The target is a bacterial tRNA-uridine aminocarboxypropyltransferase, an enzyme that modifies transfer RNA. The site of interest combines helix, strand and loop, mixing hydrophobic side chains with charged ones.

Target sequence: MIYPKTIVLRHKKENLKKCSLRGLENRSDFQFLTYPKDIVPKLSQYIVLSFEGKPLSCEDEDKGLFIIDGTWKYAEVMARMTPAIKDMETRSLPAHFKTAYPRRQEDCPFEERGLASIEAIYIAYHILKRPLDSLLDSYFWKENFLKINDLP

The starting design is a 64-residue minibinder with two helices: NGPDNPDFTPAQRAQLRRLFREYEAVAARAQREGTTPELKEAARRIQERLDQLYLEYKRLAAQQ

Co-folded model of the target and the binder:
């Protein structure tokens, strides 16, 4: 299957030792960049996953995925102030998908932040019919995530 | 939002757009010539300045 690498932009202050994305750095279809020290070039044929925008669909099968991985306060700044992201089209994921990721109380006031980055990636790969194998290997909550969303 | 946020003044938006263009120039050079430590540091400095200005401009807009 030919599609651009999935790019994950991660804030330098988000220590990744506990991150469910651990191990994906070794996949040939993933590229991790650190905000703000890594350069994000102008990208063609990429979409950014967001709460806004038209739903991701089979029309996007050849598009690269751009993921902003951070807490809601860092993620907003990263999205707004990274020039390459400003020019990308956005896609949303169907609202019925639910997170299995535990949230701290102070993180709950705004339900719309729902999905963990790994969950969003998995759902996007599922919709785009991309290989799902081993994506969740480091995701501790994977069994509940797949069960509550009726995912393979 | 970002540099086109309607709550920002025209001068504030122009400043953000200047920094965006500077960032894009660094990124384009890195694509042509390869990413060097110097280019990564330049991009990092621009991103930090953008972050600082964005937050400052949001704070000022909230006072209006």
């Amino acid at each position: 299957m030919i599609y651009p690498k999935t790019i994950v932009l991660r804030h330098k202050k988000e220590n990744l030792k506990k991150c469910s994305l651990r191990g994906l750095e070794n996949r040939s279809d993933f590229q991790f960049l650190t905000y703000p020290k890594d350069i994000v070039p102008k990208l063609s044929q990429y979409i950014v996953l967001s709460f806004e925008g038209k739903p991701l669909s089979c029309e996007d099968e050849d598009k690269g995925l751009f993921i902003i991985d951070g807490t809601w306060k860092y993620a907003e700044v990263m999205a707004r102030m990274t020039p390459a992201i400003k020019d990308m089209e956005t896609r949303s994921l169907p609202a019925h998908f639910k997170t299995a990721y535990p949230r701290r109380q102070e993180d709950c006031p705004f339900e719309e932040r729902g999905l963990a980055s790994i969950e969003a990636i998995y759902i996007a790969y599922h919709i785009l019919k991309r290989p799902l194998d081993s994506l969740l290997d480091s995701y501790f909550w994977k069994e509940n995530f797949l069960k509550i969303n009726d995912l393979p | 939002n970002g540099p086109d946020n309607p709550d920002f003044t025209p001068a504030q938006r122009a400043q953000l757009r200047r920094l965006f263009r500077e960032y894009e120039a660094v990124a384009a050079r890195a694509q042509r010539e390869g990413t060097t430590p110097e280019l990564k540091e330049a991009a990092r400095r621009i991103q930090e300045r953008l972050d600082q200005l964005y937050l400052e401009y949001k704070r000022l807009a909230a006072q209006q």

All structures and binding effects here are computed rather than measured. Each round mutates the best binder so far, called the parent.

## Round 1: Positions 23, 27 and 47

What do tyrosine 23 to leucine, alanine 27 to tryptophan and glutamine 47 to isoleucine do to binding?

Result: They impair predicted binding. All three favor greasy surroundings, two on the first helix and one on the second. Neither parent nor variant docks reliably, so contacts cannot explain the loss.

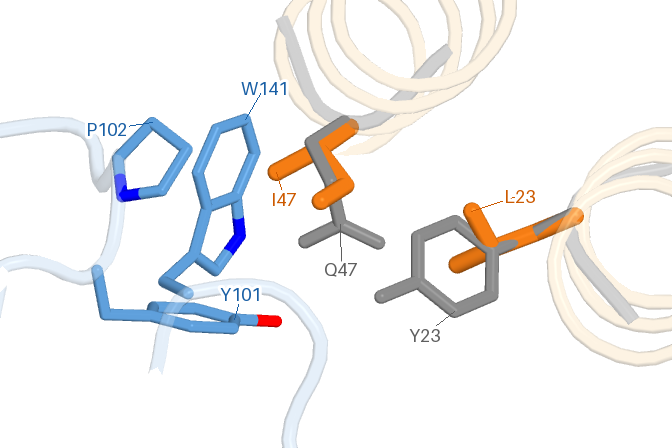
Leu23 and Ile47 (orange) near target Tyr101, Pro102 and Trp141 (blue), with the old side chains (gray) overlaid on the new pose. Each close-up shows one of several predicted models, with close polar atoms joined by dashes; some don't hold up in repeat predictions, and the text doesn't count them.

## Round 2: Position 23

After tyrosine 23 to leucine alone, does binding go down?

Result: Yes, predicted binding goes down. Giving up this first-helix aromatic ring and hydroxyl is unfavorable by itself, though the binder's placement remains uncertain.

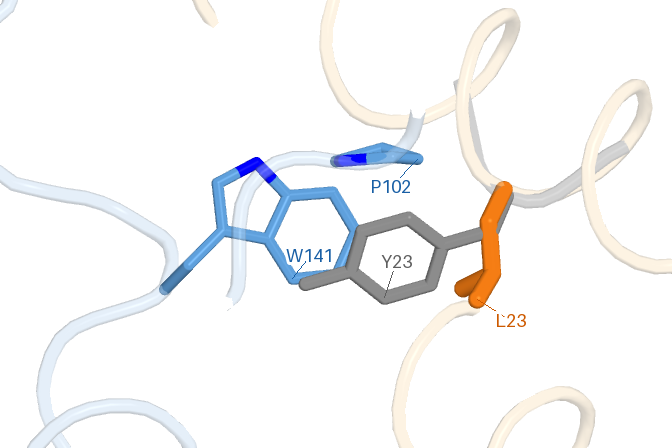
Tyrosine 23 to leucine near target Pro102 and Trp141, parent overlaid on the new pose.

## Round 3: Position 47

Does glutamine 47 to glycine weaken or strengthen binding?

Result: It weakens modelled binding. Glycine may loosen the second helix, but there is no dependable pose to interpret.

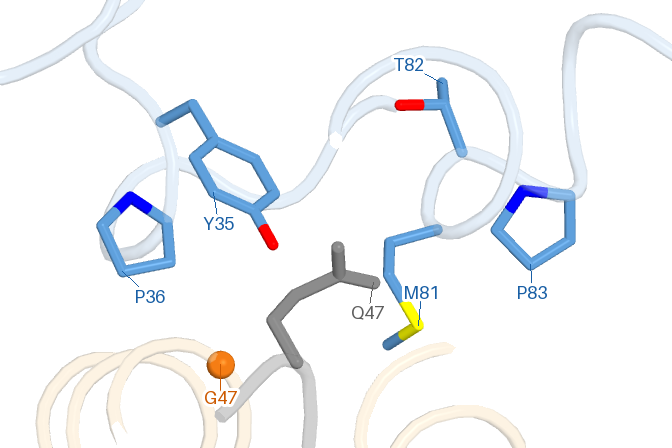
Glutamine 47 to glycine near target Tyr35, Pro36 and Met81.

## Round 4: Positions 20, 39 and 44

Would phenylalanine 20 to tyrosine, leucine 39 to glycine and arginine 44 to aspartate make the design bind any differently?

Result: Yes, it is predicted to bind more weakly. The first helix gains a hydroxyl, while the second loses a hydrophobic side chain and has a charge reversed. Docking stays unresolved, and no single mutation can be blamed.

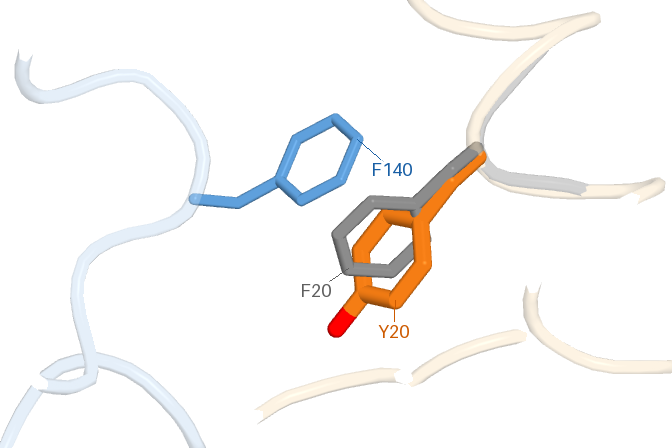
Phenylalanine 20 to tyrosine near target Phe140, parent overlaid on the new pose.

## Round 5: Position 23

Is a variant with tyrosine 23 to tryptophan at least as good as the parent?

Result: No, its predicted binding falls short. A larger ring fares worse than tyrosine, as leucine does, with no trustworthy contacts to say why.

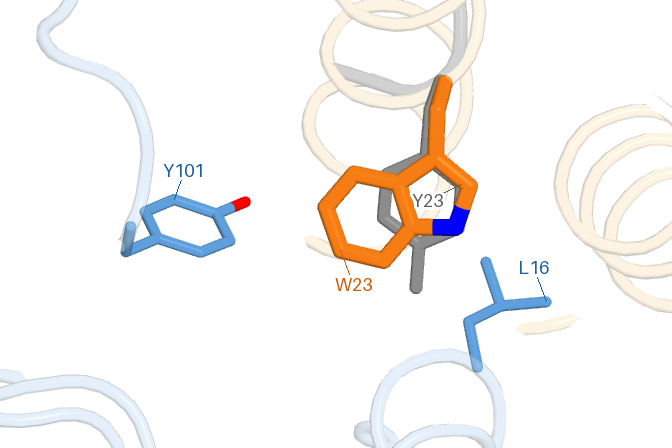
Tyrosine 23 to tryptophan near target Leu16 and Tyr101, parent overlaid on the new pose.

## Round 6: Position 30

Will the target be bound less tightly after alanine 30 to valine?

Result: Yes, less tightly in the prediction. Valine branches close to the backbone and may suit the first helix poorly. The pose is still undecided.

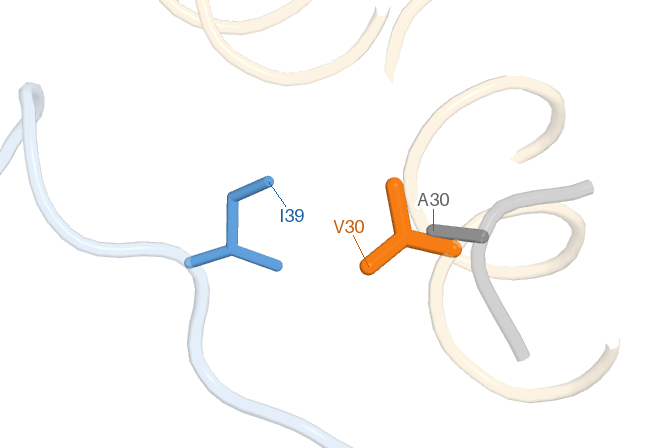
Alanine 30 to valine near target Ile39, parent overlaid on the new pose.

## Round 7: Position 16

What does leucine 16 to glutamate do to binding?

Result: It impairs computed binding. A charge on the first helix could disturb the binder's own packing, although no reliable complex supports that guess.

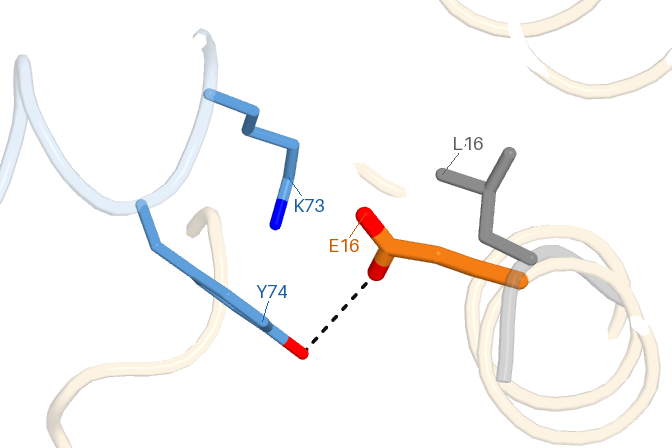
Leucine 16 to glutamate near target Lys73 and Tyr74, parent overlaid on the new pose.

## Round 8: Positions 47, 50 and 58

Does binding drop after glutamine 47 to methionine, leucine 50 to tryptophan and lysine 58 to arginine?

Result: Yes, it is predicted to drop. The second helix gains hydrophobic bulk without settling onto the target, leaving the cause open.

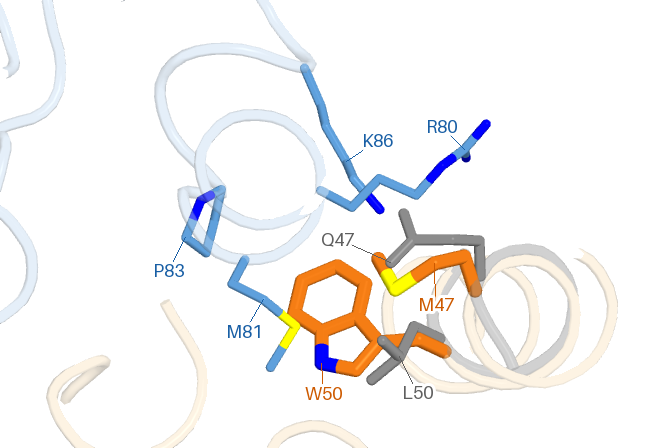
New Met47 and Trp50 near target Arg80, Met81 and Pro83, parent overlaid on the new pose.

## Round 9: Positions 1, 2 and 4

Do asparagine 1 to leucine, glycine 2 to tyrosine and aspartate 4 to phenylalanine weaken or strengthen binding?

Result: They weaken predicted binding. A greasier opening loop brings no well-defined interface.

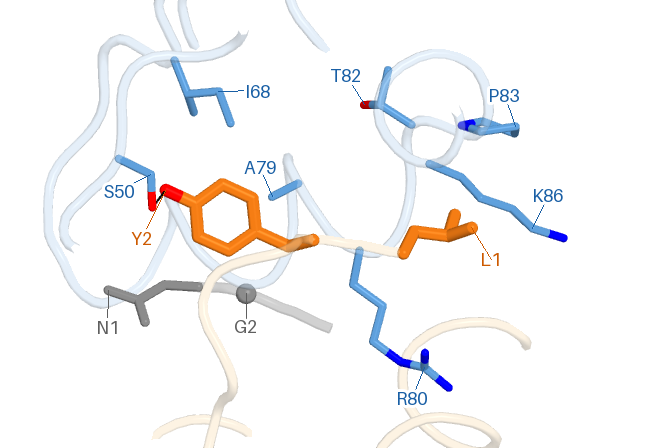
New Leu1 and Tyr2 near target Ala79, Arg80 and Pro83, parent overlaid on the new pose.

## Round 10: Position 30

Would alanine 30 to glycine change how well the design binds?

Result: Yes, weaker binding is expected. Placement is again unclear, but both glycine and valine form helices less readily than alanine, which could explain both losses.

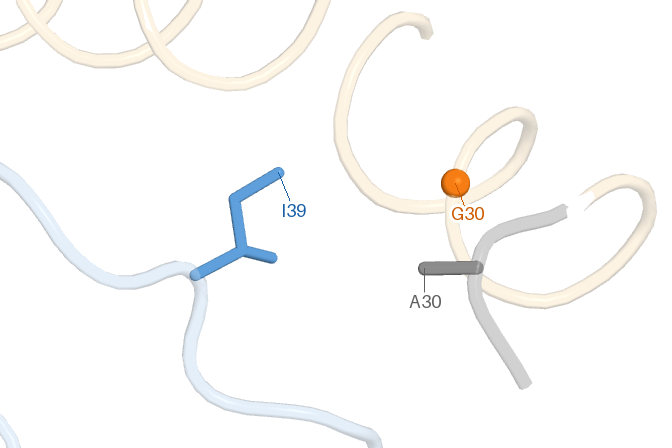
Alanine 30 to glycine near target Ile39.

## Round 11: Positions 11, 35 and 47

With alanine 11 to glutamate, threonine 35 to alanine and glutamine 47 to serine, does the binder at least match the parent?

Result: No, modelled binding falls short. The mutations span the first helix, connecting loop and second helix, with no credible pose to explain their effect. The starting design is still the parent.

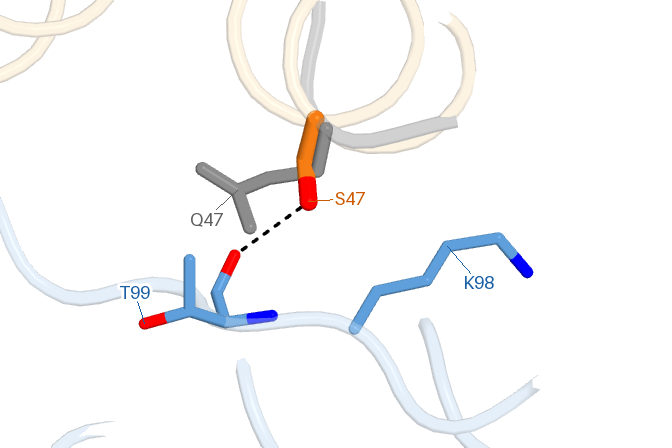
Glutamine 47 to serine near target Lys98 and Thr99, parent overlaid on the new pose.

## Round 12: Positions 1, 15 and 51

Will the target be held less tightly after asparagine 1 to methionine, glutamine 15 to lysine and aspartate 51 to threonine?

Result: No, far more tightly, by prediction. The binder now has a well-defined pose. Its Thr51, on the second helix, hydrogen-bonds to target Tyr35 and rests against target Val77. Binder Met1 only grazes target Arg80, and Lys15 on the first helix makes no lasting contact.

Threonine offers a hydroxyl and a methyl group, plausibly suiting this partly hydrophobic spot better than charged aspartate. It is not tested alone, so the credit belongs to the trio. All three carry forward in the new parent.

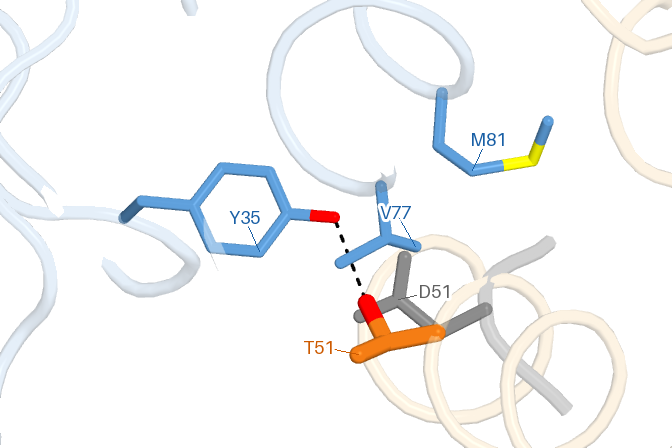
Aspartate 51 to threonine near target Tyr35, Val77 and Met81.

## Round 13: Position 54

What does tyrosine 54 to lysine do to binding?

Result: It greatly impairs predicted binding. The parent's tyrosine, on the second helix, lies against target Glu76, Val77, Arg80 and Met81, hydrogen-bonding to the glutamate and arginine. With lysine, the binder no longer docks reliably. A flexible, charged chain probably cannot replace that broad ring.

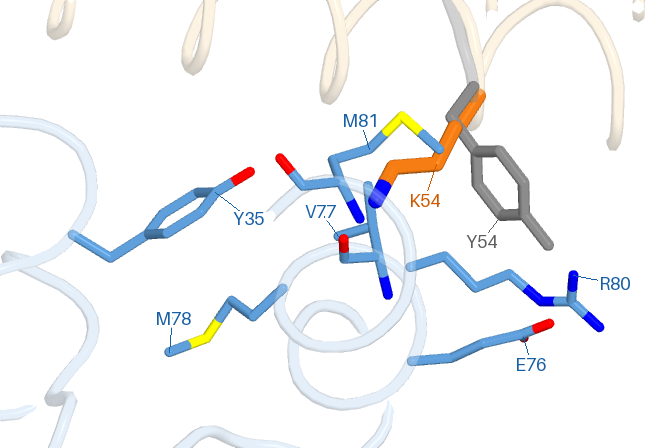
Tyrosine 54 to lysine near target Glu76, Val77, Arg80 and Met81, variant overlaid on the parent's pose.

## Round 14: Position 54

After tyrosine 54 to threonine, does binding go down?

Result: Yes, computed binding falls sharply. Threonine keeps only the contact with target Val77, apparently too short to reach tyrosine's other partners. Binder Gly2 and Asp4 also lose their backbone hydrogen bonds to target Arg80, and binder Lys40 leaves target Lys37. A new contact between binder Pro3 and target Met81 does not compensate.

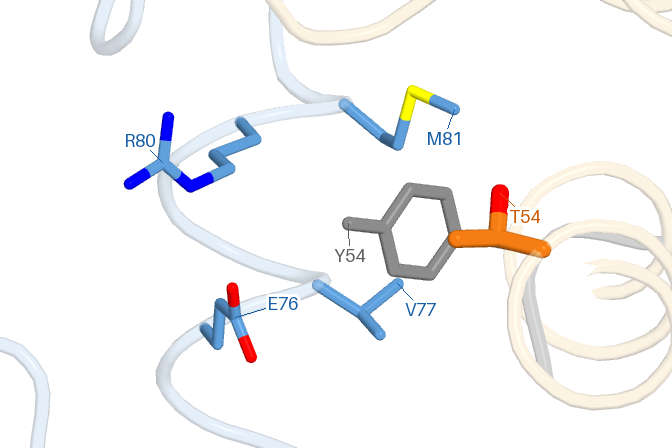
Tyrosine 54 to threonine near target Glu76, Val77, Arg80 and Met81.

## Round 15: Position 24

Does glutamate 24 to glutamine weaken or strengthen binding?

Result: Neither; predicted binding is about steady. This first-helix residue still touches target Pro83 but, now neutral, loses its salt bridge with target Lys86. Binder Asp4 and Gln31 also shed contacts. New hydrogen bonds may offset this, from binder Tyr23 to the backbone of target Val40 and from binder Gln47 to target Tyr35. The parent keeps glutamate.

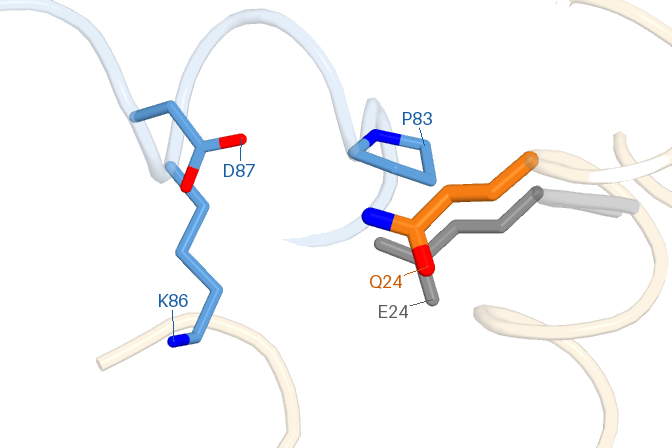
Glutamate 24 to glutamine near target Pro83, Lys86 and Asp87.

## Round 16: Positions 2, 23 and 47

Would glycine 2 to isoleucine, tyrosine 23 to methionine and glutamine 47 to leucine make the design bind any differently?

Result: Yes, far more weakly in the prediction. Binder Ile2 touches target Arg80 but lacks glycine's backbone hydrogen bond, while binder Met23 still meets target Pro83. Binder Leu47 sits against target Tyr35, Pro36 and Met81, but cannot make glutamine's hydrogen bond to the Met81 backbone.

Elsewhere, binder Phe20 and Lys40 lose some packing while Glu48 and Leu55 gain some. Trading hydrogen bonds for greasy contact may be the cost, though the mutations' effects cannot be separated.

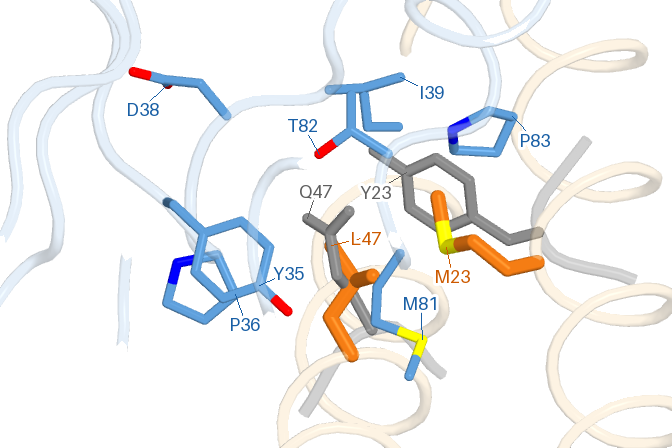
New Leu47 and Met23 near target Tyr35, Pro36, Met81 and Pro83.

## Round 17: Position 20

Does a variant with phenylalanine 20 to serine clear the bar set by the parent?

Result: No, its expected binding falls short. Phenylalanine reaches from the first helix to target Met81, Pro83 and Lys86, whereas small, polar serine just brushes the proline. The lost hydrophobic cover likely matters, and binder Gly2 and Asp4 also lose their hydrogen bonds to target Arg80.

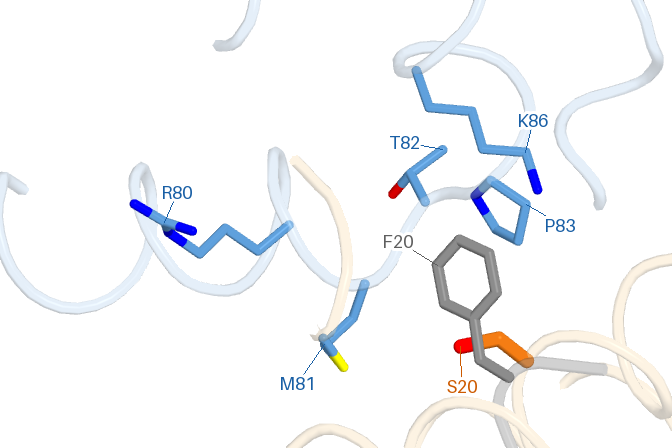
Phenylalanine 20 to serine near target Met81, Pro83 and Lys86.

## Round 18: Positions 1, 2 and 24

Will the target be bound less tightly after methionine 1 to tyrosine, glycine 2 to arginine and glutamate 24 to aspartate?

Result: Yes, much less tightly, as modelled. Binder Tyr1 finds target Ala79 and Ile85, and binder Arg2 keeps the backbone hydrogen bond to target Arg80. The shorter Asp24 retains target Pro83 but loses the salt bridge to target Lys86.

Glutamine at 24 loses that bridge at no clear cost, so this alone is a poor explanation. The opening loop may prefer flexible glycine, but the contacts do not settle it.

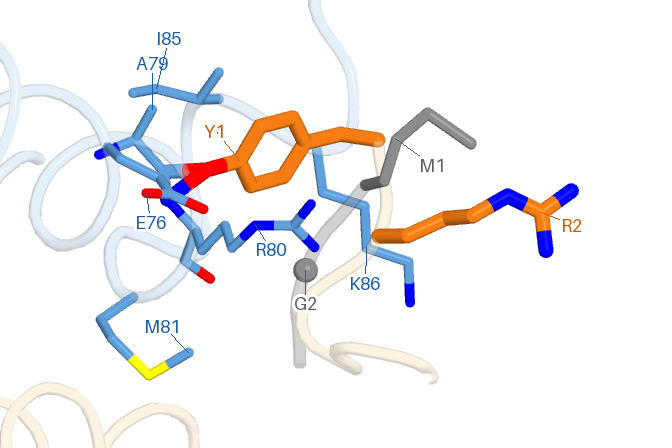
New Tyr1 and Arg2 near target Ala79, Arg80 and Ile85.

## Round 19: Position 56

What does glutamate 56 to tyrosine do to binding?

Result: It enhances predicted binding, and the mutation is kept. Neither side chain at this second-helix position steadily touches the target, and binder Phe20 loses its contact with target Lys86. The contacts do not explain the gain, which may be an indirect effect of replacing a charge with a ring.

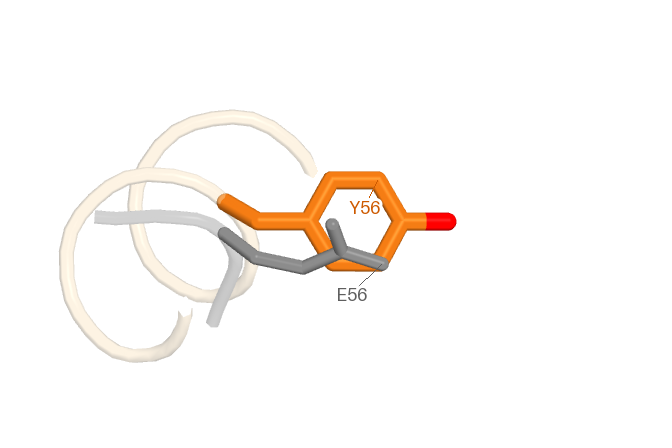
Glutamate 56 to tyrosine, with no target residue close enough to draw.

## What the target wants

The best design comes from round 19 and is predicted to bind far better than the start. It carries Met1, Lys15, Thr51 and Tyr56.

Final sequence: MGPDNPDFTPAQRAKLRRLFREYEAVAARAQREGTTPELKEAARRIQERLTQLYLYYKRLAAQQ

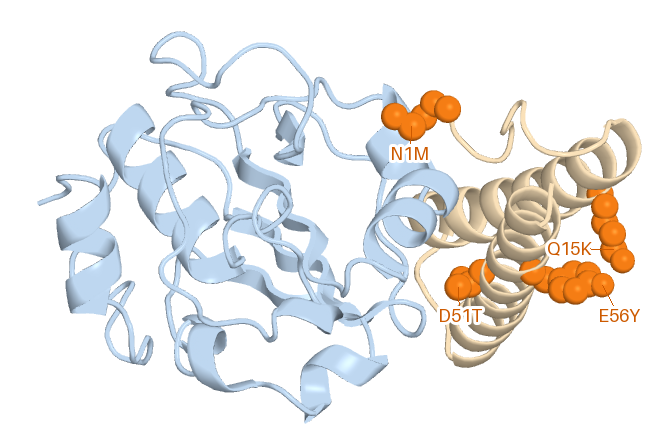
The final complex, target pale blue and binder pale orange, with mutated side chains as orange spheres.

The predictions favor a second helix that combines packing with hydrogen bonds. Binder Tyr54 is the clearest case, covering target Val77 and Met81 while bonding to target Glu76 and Arg80. Small, neutral threonine at 51 appears to suit target Tyr35, and glutamine at 47 reaches the target's backbone. On the first helix, the predictions favor a large hydrophobic residue at 20, against target Met81 and Pro83, with tyrosine at 23 alongside.

Salt bridges surround this core, joining binder Glu24, Lys40, Glu48 and Lys58 to target Lys86, Asp38, Lys12 and Glu76, respectively, though the first looks dispensable. Away from the interface, tyrosine is favored over glutamate at 56.

The predictions argue against removing the rings at 20 and 54 or putting glycine into the helices. More tentatively, they also discourage enlarging binder Gly2 or exchanging hydrogen-bonding side chains for purely greasy ones.